# Fitting a helical minibinder to rice ubiquitin-related modifier 1

This site on the ubiquitin-related modifier 1 homolog of Oryza sativa subsp. japonica poses a mixed chemical problem. Exposed aliphatic side chains lie between an acidic loop, a basic loop and a tail ending in two glycines, so a binder must cover nonpolar surface while accommodating charges and bare backbone. All structures and binding outcomes here are computed predictions of the interface, untested by experiment.

Target sequence: MHLTLEFGGGLELLLEKSTKVHKVDLQPNDGDGKVVMKGLLAWVKSNLIKERPEMFLKGDSVRPGVLVLINDCDWELCGGLDAELEEKDVVVFISTLHGG

Starting 94-residue binder: GEDTPEERERKRERAEKHLEENWGEPLEIRVEALSRSILKNAGDEDYAEKLAAIIARNANDFLEDEFGYASEEWERELTREALEYIREFIRENQ

The binder's helix 1 runs from the target's tail (T96 to H98) across L67 and L69 to the acidic loop at D72. Helix 2 covers target E76, L77 and the basic loop (K58, R63, P64), and also reaches the tail. Each variant is made from, and compared with, the current lead, initially this design.

## S37R

S37R probably lowers predicted affinity. The binder's serine hydrogen bonds to the backbone of target D72. Arginine instead bonds to the N71 backbone, lies against D72 and C73, and forms a salt bridge with D72. These apparently suitable contacts do not explain the result, and serine stays.

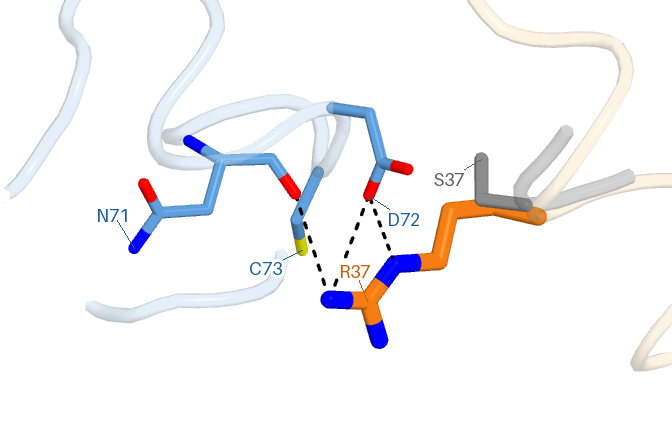
S37R beside target N71, D72 and C73, with the old side chain gray, the new one orange and target residues blue. Each close-up shows one of several predicted models, with close polar atoms joined by dashes; the discussion ignores those that don't recur across predictions.

## P26L, S37Y and F62N

With P26L, S37Y and F62N, computed binding drops sharply. Leucine keeps target L97 but loses T96, tyrosine trades the D72 backbone bond for packing against D72 and C73, and asparagine retains only L97 of phenylalanine's partners. Binder H18 also loses its bond to the target H98 backbone. No single edit can be blamed, and none is kept.

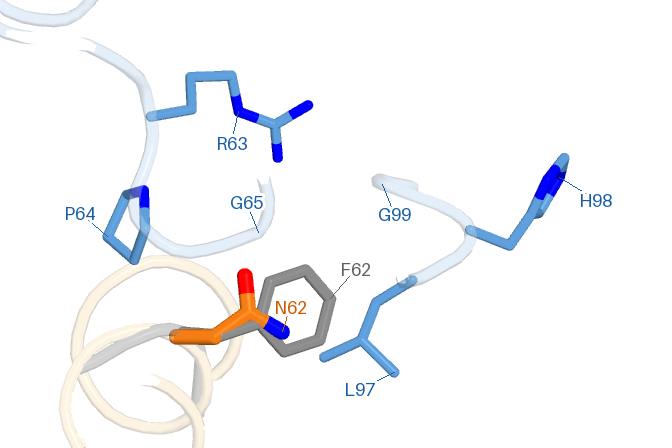
F62N between target R63 to G65 and L97 to G99.

## F62N and D65Y

The pair F62N and D65Y is computed to be favorable and becomes the current lead. Asparagine gives up target L97 and H98, stays against P64 and hydrogen bonds to R63. Tyrosine forfeits aspartate's salt bridge with target K58 but lies along K58, R63 and P64. Lysine and arginine have long hydrocarbon stems, which together with proline plausibly make a good bed for a ring.

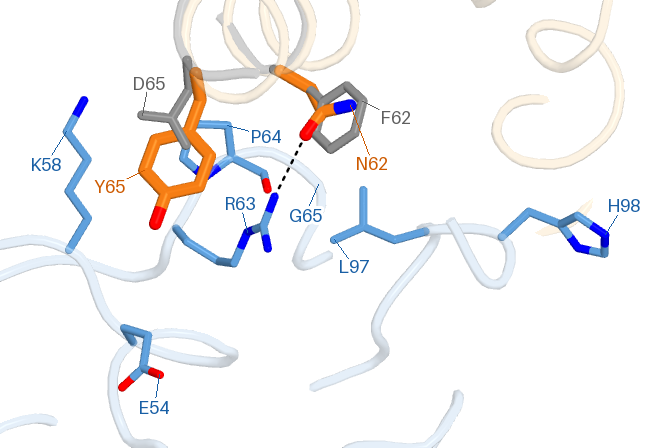
F62N and D65Y with target K58, R63, P64, L97 and H98.

## N62Y

N62Y is expected to reduce affinity and is set aside. Tyrosine reaches target L97 and hydrogen bonds to the backbone of H98 and G99, but the R63 bond disappears, as do the contacts of binder I29 with target T96 and binder D61 with target P64. In this background the losses seem to outweigh the gains.

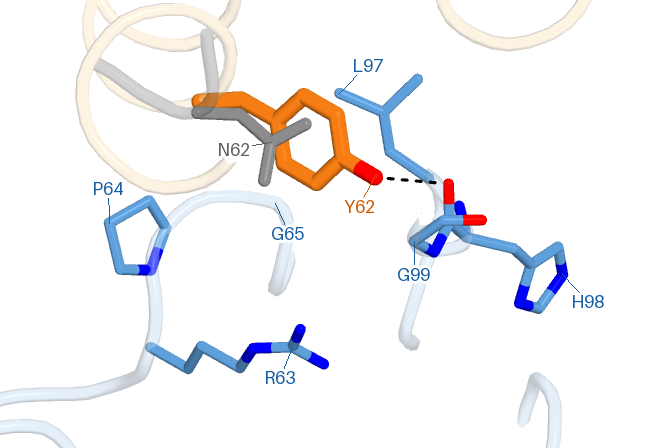
N62Y with target R63, P64 and L97 to G99.

## R30Q, N62F and Y65D

Combining R30Q, N62F and Y65D leaves predicted affinity about level, so the current lead stands. Binder positions 62 and 65 recover their starting residues and contacts. Glutamine loses arginine's salt bridge with target D74, keeps L67 and adds T96. Since the two reversions alone would recreate the lower-ranked starting design, R30Q appears to compensate.

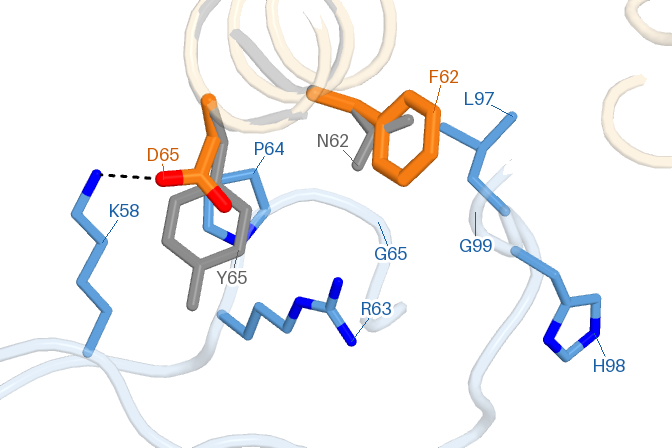
N62F and Y65D near target K58, R63, P64, L97 and H98.

## H18F and P26A

Computed binding goes down with H18F and P26A, and the pair is dropped. Both original residues only graze the target. Phenylalanine now meets target L97, alanine has no lasting partner, and binder I29 leaves target T96. Removing proline could also alter the helix locally, but the two effects cannot be separated.

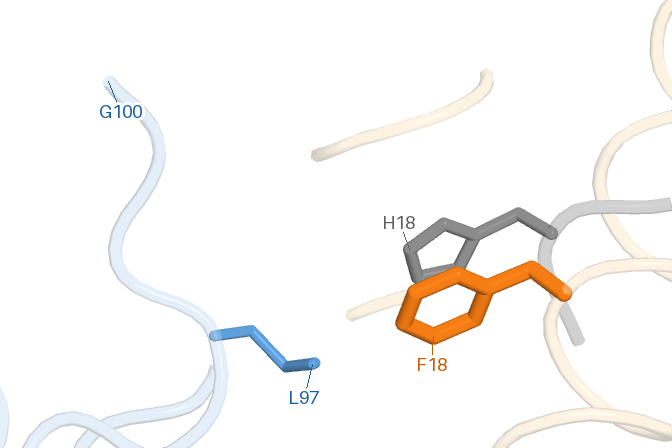
H18F beside target L97 and G100.

## N62F, Y65D and E66S

N62F, Y65D and E66S together are expected to hurt slightly and are not adopted. Phenylalanine again exchanges the target R63 bond for L97 and H98. Serine replaces glutamate's salt bridge to R63 with a bond to the target G99 backbone, while aspartate pairs with both K58 and R63. This variant is the starting design plus E66S, so its small deficit suggests that the glutamate is dispensable.

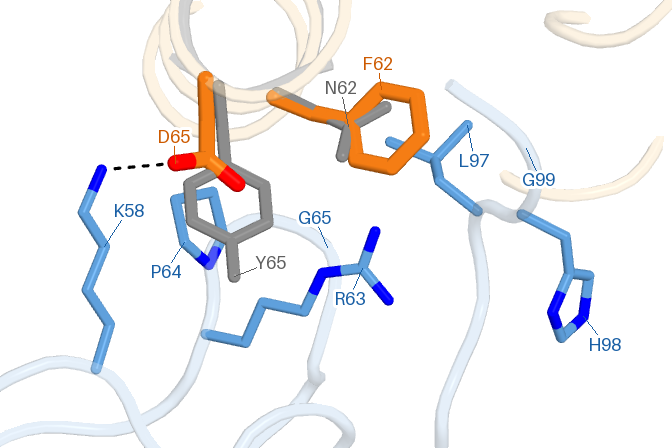
N62F and Y65D facing target K58, R63, P64 and L97 to G99.

## P26Y and N62W

P26Y with N62W is computed to be roughly neutral, leaving the current lead in place. Tyrosine rests on and hydrogen bonds to target T96, which proline scarcely reaches. Tryptophan abandons target R63 and P64 for G100. Salt bridges to the acidic loop also rearrange, and gains may simply cancel losses.

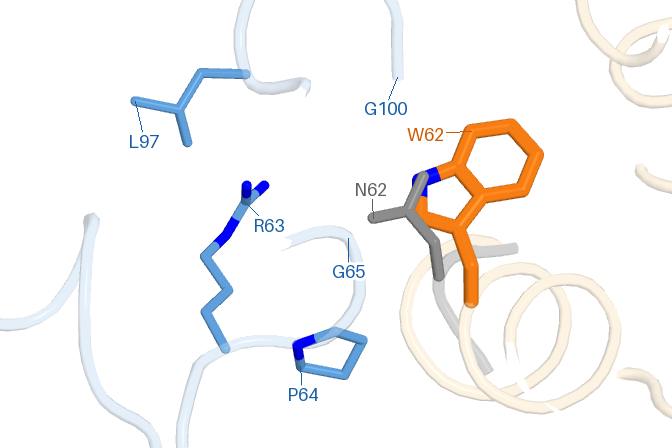
N62W with target R63, P64, L97 and G100.

## N58A

Predicted affinity hardly moves with N58A, which is not retained. The binder's asparagine only brushes target P64 and G65, and alanine makes no persistent contact. Binder R36 loses its salt bridge with target D72, and binder D61 and N62 slip off target P64, apparently at little cost.

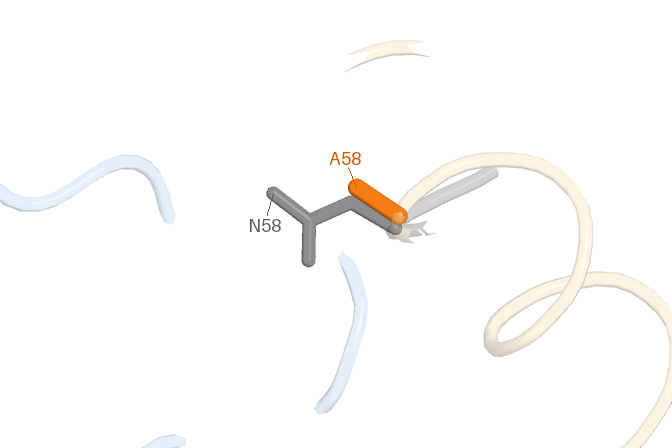
N58A, with no target residue near enough to be drawn.

## N62F

On its own, N62F is computed to be unfavorable. Phenylalanine adds target L97 and H98 but cannot hydrogen bond to R63. As with N62Y, binder I29 and D61 lose their respective contacts with target T96 and P64. This reversion isolates a benefit of asparagine in the current lead, which keeps it.

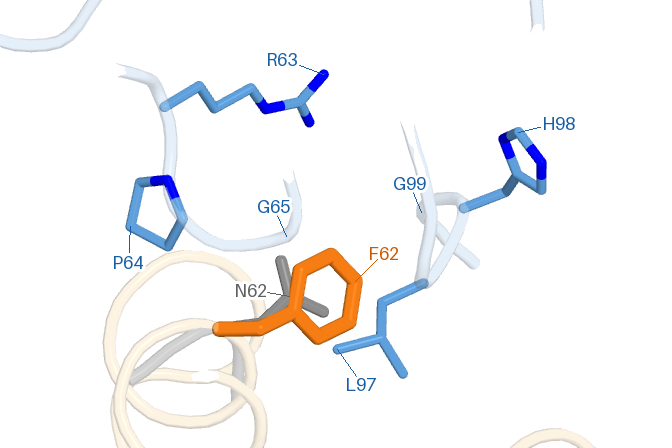
N62F among target R63, P64, L97 and H98.

## S37K

S37K makes no appreciable difference to computed binding. Serine's bond to the target D72 backbone is lost, and lysine makes only glancing contact with that residue. A positive charge near an acidic loop does not guarantee a salt bridge, and serine remains.

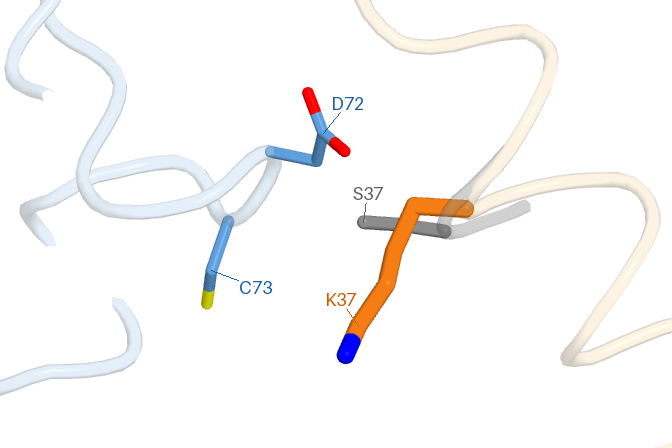
S37K next to target D72 and C73.

## Y65D

Predicted affinity is lower with Y65D alone, so tyrosine stays. Aspartate forms salt bridges with target K58 and R63, but lacks the ring's packing against R63. Exposed ion pairs must compete with water, which may be why covering these side chains serves better than matching their charge.

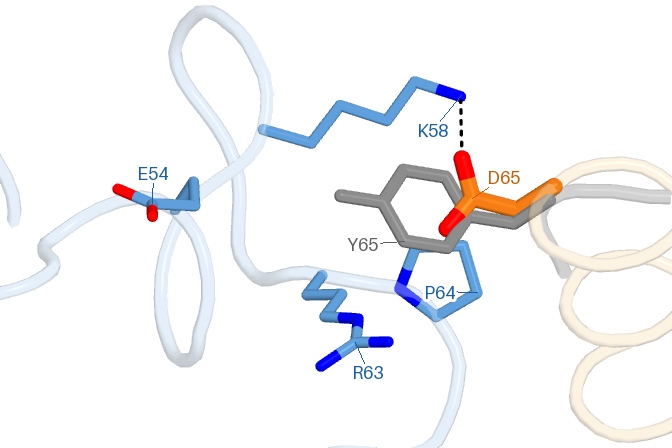
Y65D with target E54, K58, R63 and P64.

## R30H

R30H is expected to help slightly and is carried forward. Histidine surrenders the salt bridge with target D74, keeps L67 and adds T96, while binder N58 gains a bond to the target G65 backbone. Glutamine makes the same exchange at position 30, suggesting that a shorter polar side chain suits the space between target L67 and T96.

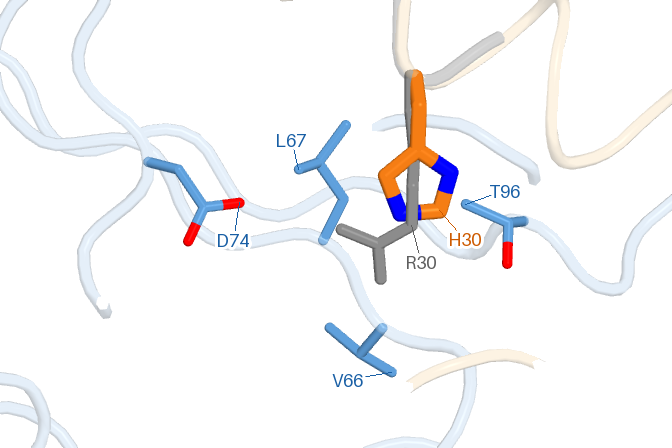
R30H amid target V66, L67, D74 and T96.

## P26H, I29S and A33Y

Computed binding rises slightly with P26H, I29S and A33Y, and all three enter the current lead. Histidine hydrogen bonds to target T96 and lies against T96 and L97, as serine largely relinquishes isoleucine's contact with T96. Tyrosine covers target L67 and I94, nonpolar strand residues almost beyond alanine's reach. Binder N58 adds a bond to the target V66 backbone. Either new ring could account for the gain.

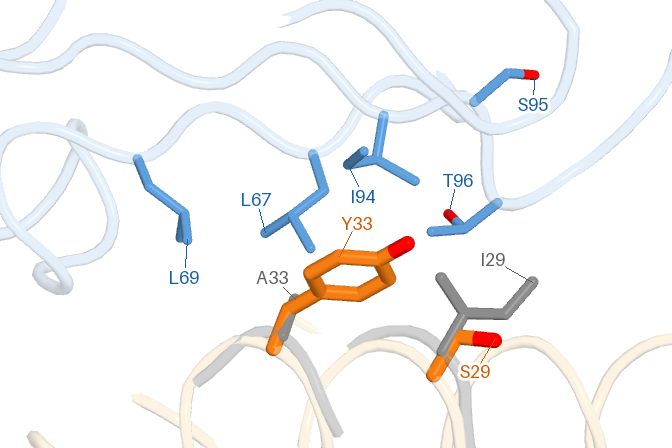
A33Y and I29S over target L67, L69, I94 and T96.

## H26I, K50S and A59V

H26I, K50S and A59V are computed to be strongly unfavorable together and are discarded. Isoleucine touches target T96 but loses the hydrogen bond and L97, serine lets go of target L77, and valine meets T96 where alanine only skimmed L97. The binder shifts on the target, with its H30 and Y33 both leaving L67. Uncovering that strand may be costly, though the responsible edit is unclear.

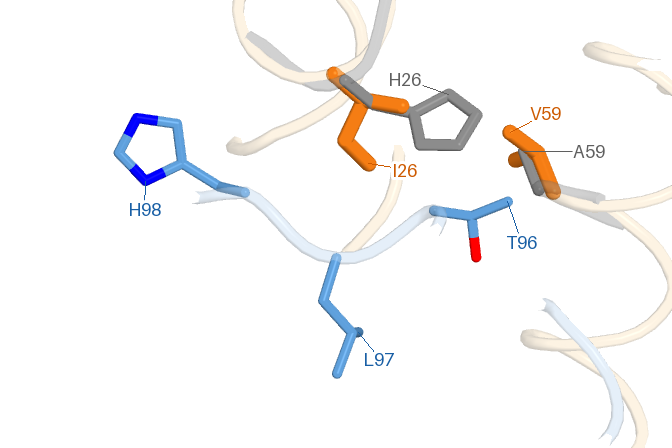
H26I and A59V near target T96, L97 and H98, with the old binder laid onto the new pose.

## H26I, Y33A and Y65D

Predicted affinity is far lower with H26I, Y33A and Y65D, and the current lead is unchanged. Isoleucine keeps only target L97, alanine withdraws from L67 and I94, and aspartate exchanges packing on R63 for a K58 salt bridge. Binder N62 also loses its bond to target R63. Y65D is unfavorable alone and probably contributes, while H26I accompanies both recent drops without being isolated.

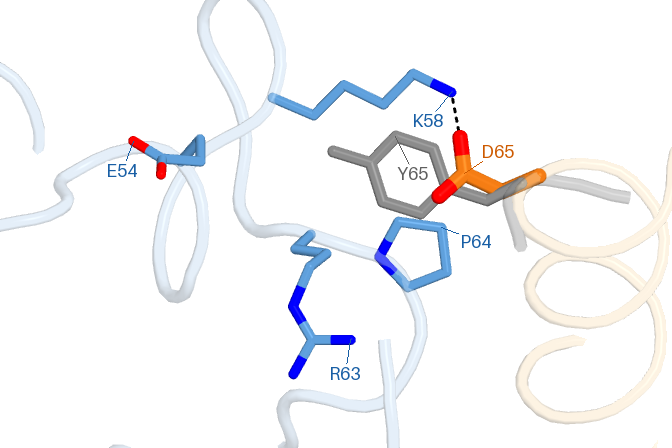
Y65D beside target E54, K58, R63 and P64.

## H18F, L34Q and N62Y

H18F, L34Q and N62Y are jointly expected to enhance affinity and are kept. Phenylalanine settles against target L97 and G100, where histidine made little contact with the tail. Glutamine retains target L69 but releases C73 and D74. Tyrosine loses the target R63 bond, keeps P64 and L97, adds H98 and bonds to the G99 backbone.

Both H18F and N62Y appear in earlier unfavorable variants. The two rings may now cooperate around the tail, but L34Q or the intervening helix 1 edits could equally explain the difference.

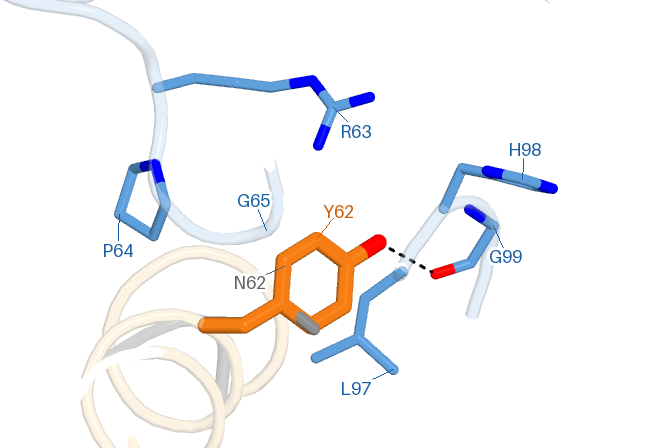
N62Y between target R63, P64 and L97 to G99.

## The resulting design

This last variant is the best overall, with a confidently modelled interface and far higher predicted affinity than the start. It carries H18F, P26H, I29S, R30H, A33Y, L34Q, F62Y and D65Y.

Final sequence: GEDTPEERERKRERAEKFLEENWGEHLESHVEYQSRSILKNAGDEDYAEKLAAIIARNANDYLEYEFGYASEEWERELTREALEYIREFIRENQ

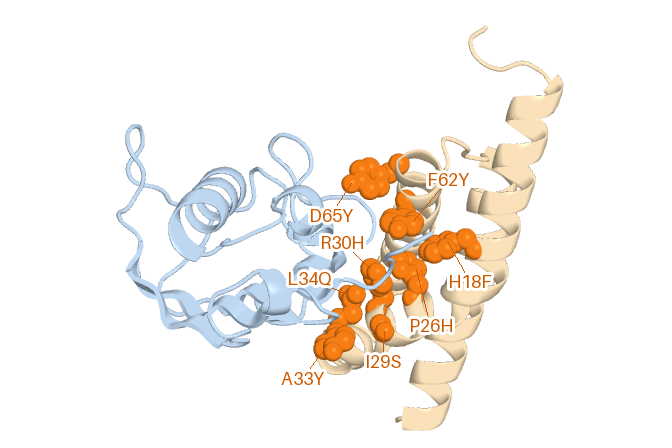
The final complex, with the target pale blue, the binder pale orange and side chains that differ from the start as orange spheres.

## What the target wants from a binder

The predictions favor rings that cover exposed surface, often with a polar group available for hydrogen bonding. The clearest evidence supports binder Y65 across target K58, R63 and P64 and, more modestly, binder H30 between target L67 and T96. Both replace residues that formed salt bridges. Binder H26 at target T96, Y33 over target L67 and I94, and F18 against the tail are supported only as parts of combinations.

Binder position 62 depends on context. Asparagine bonded to target R63 is preferred over phenylalanine or tyrosine with the original helix 1, whereas the best design uses tyrosine bonded to the tail's backbone. Elsewhere, that design surrounds target L77 with binder Y47, K50 and I54, rests Q34 on target L69, and uses the small polar S37 and N58 to bond to target backbone.

The predictions give no reason to add positive charge at binder position 37, and they disfavor aspartate at 65. They also caution against combinations that remove the hydrogen-bonding ring at 26 while uncovering target L67. At this site, an extra salt bridge or contact is a poor guide unless weighed against what its neighbors lose.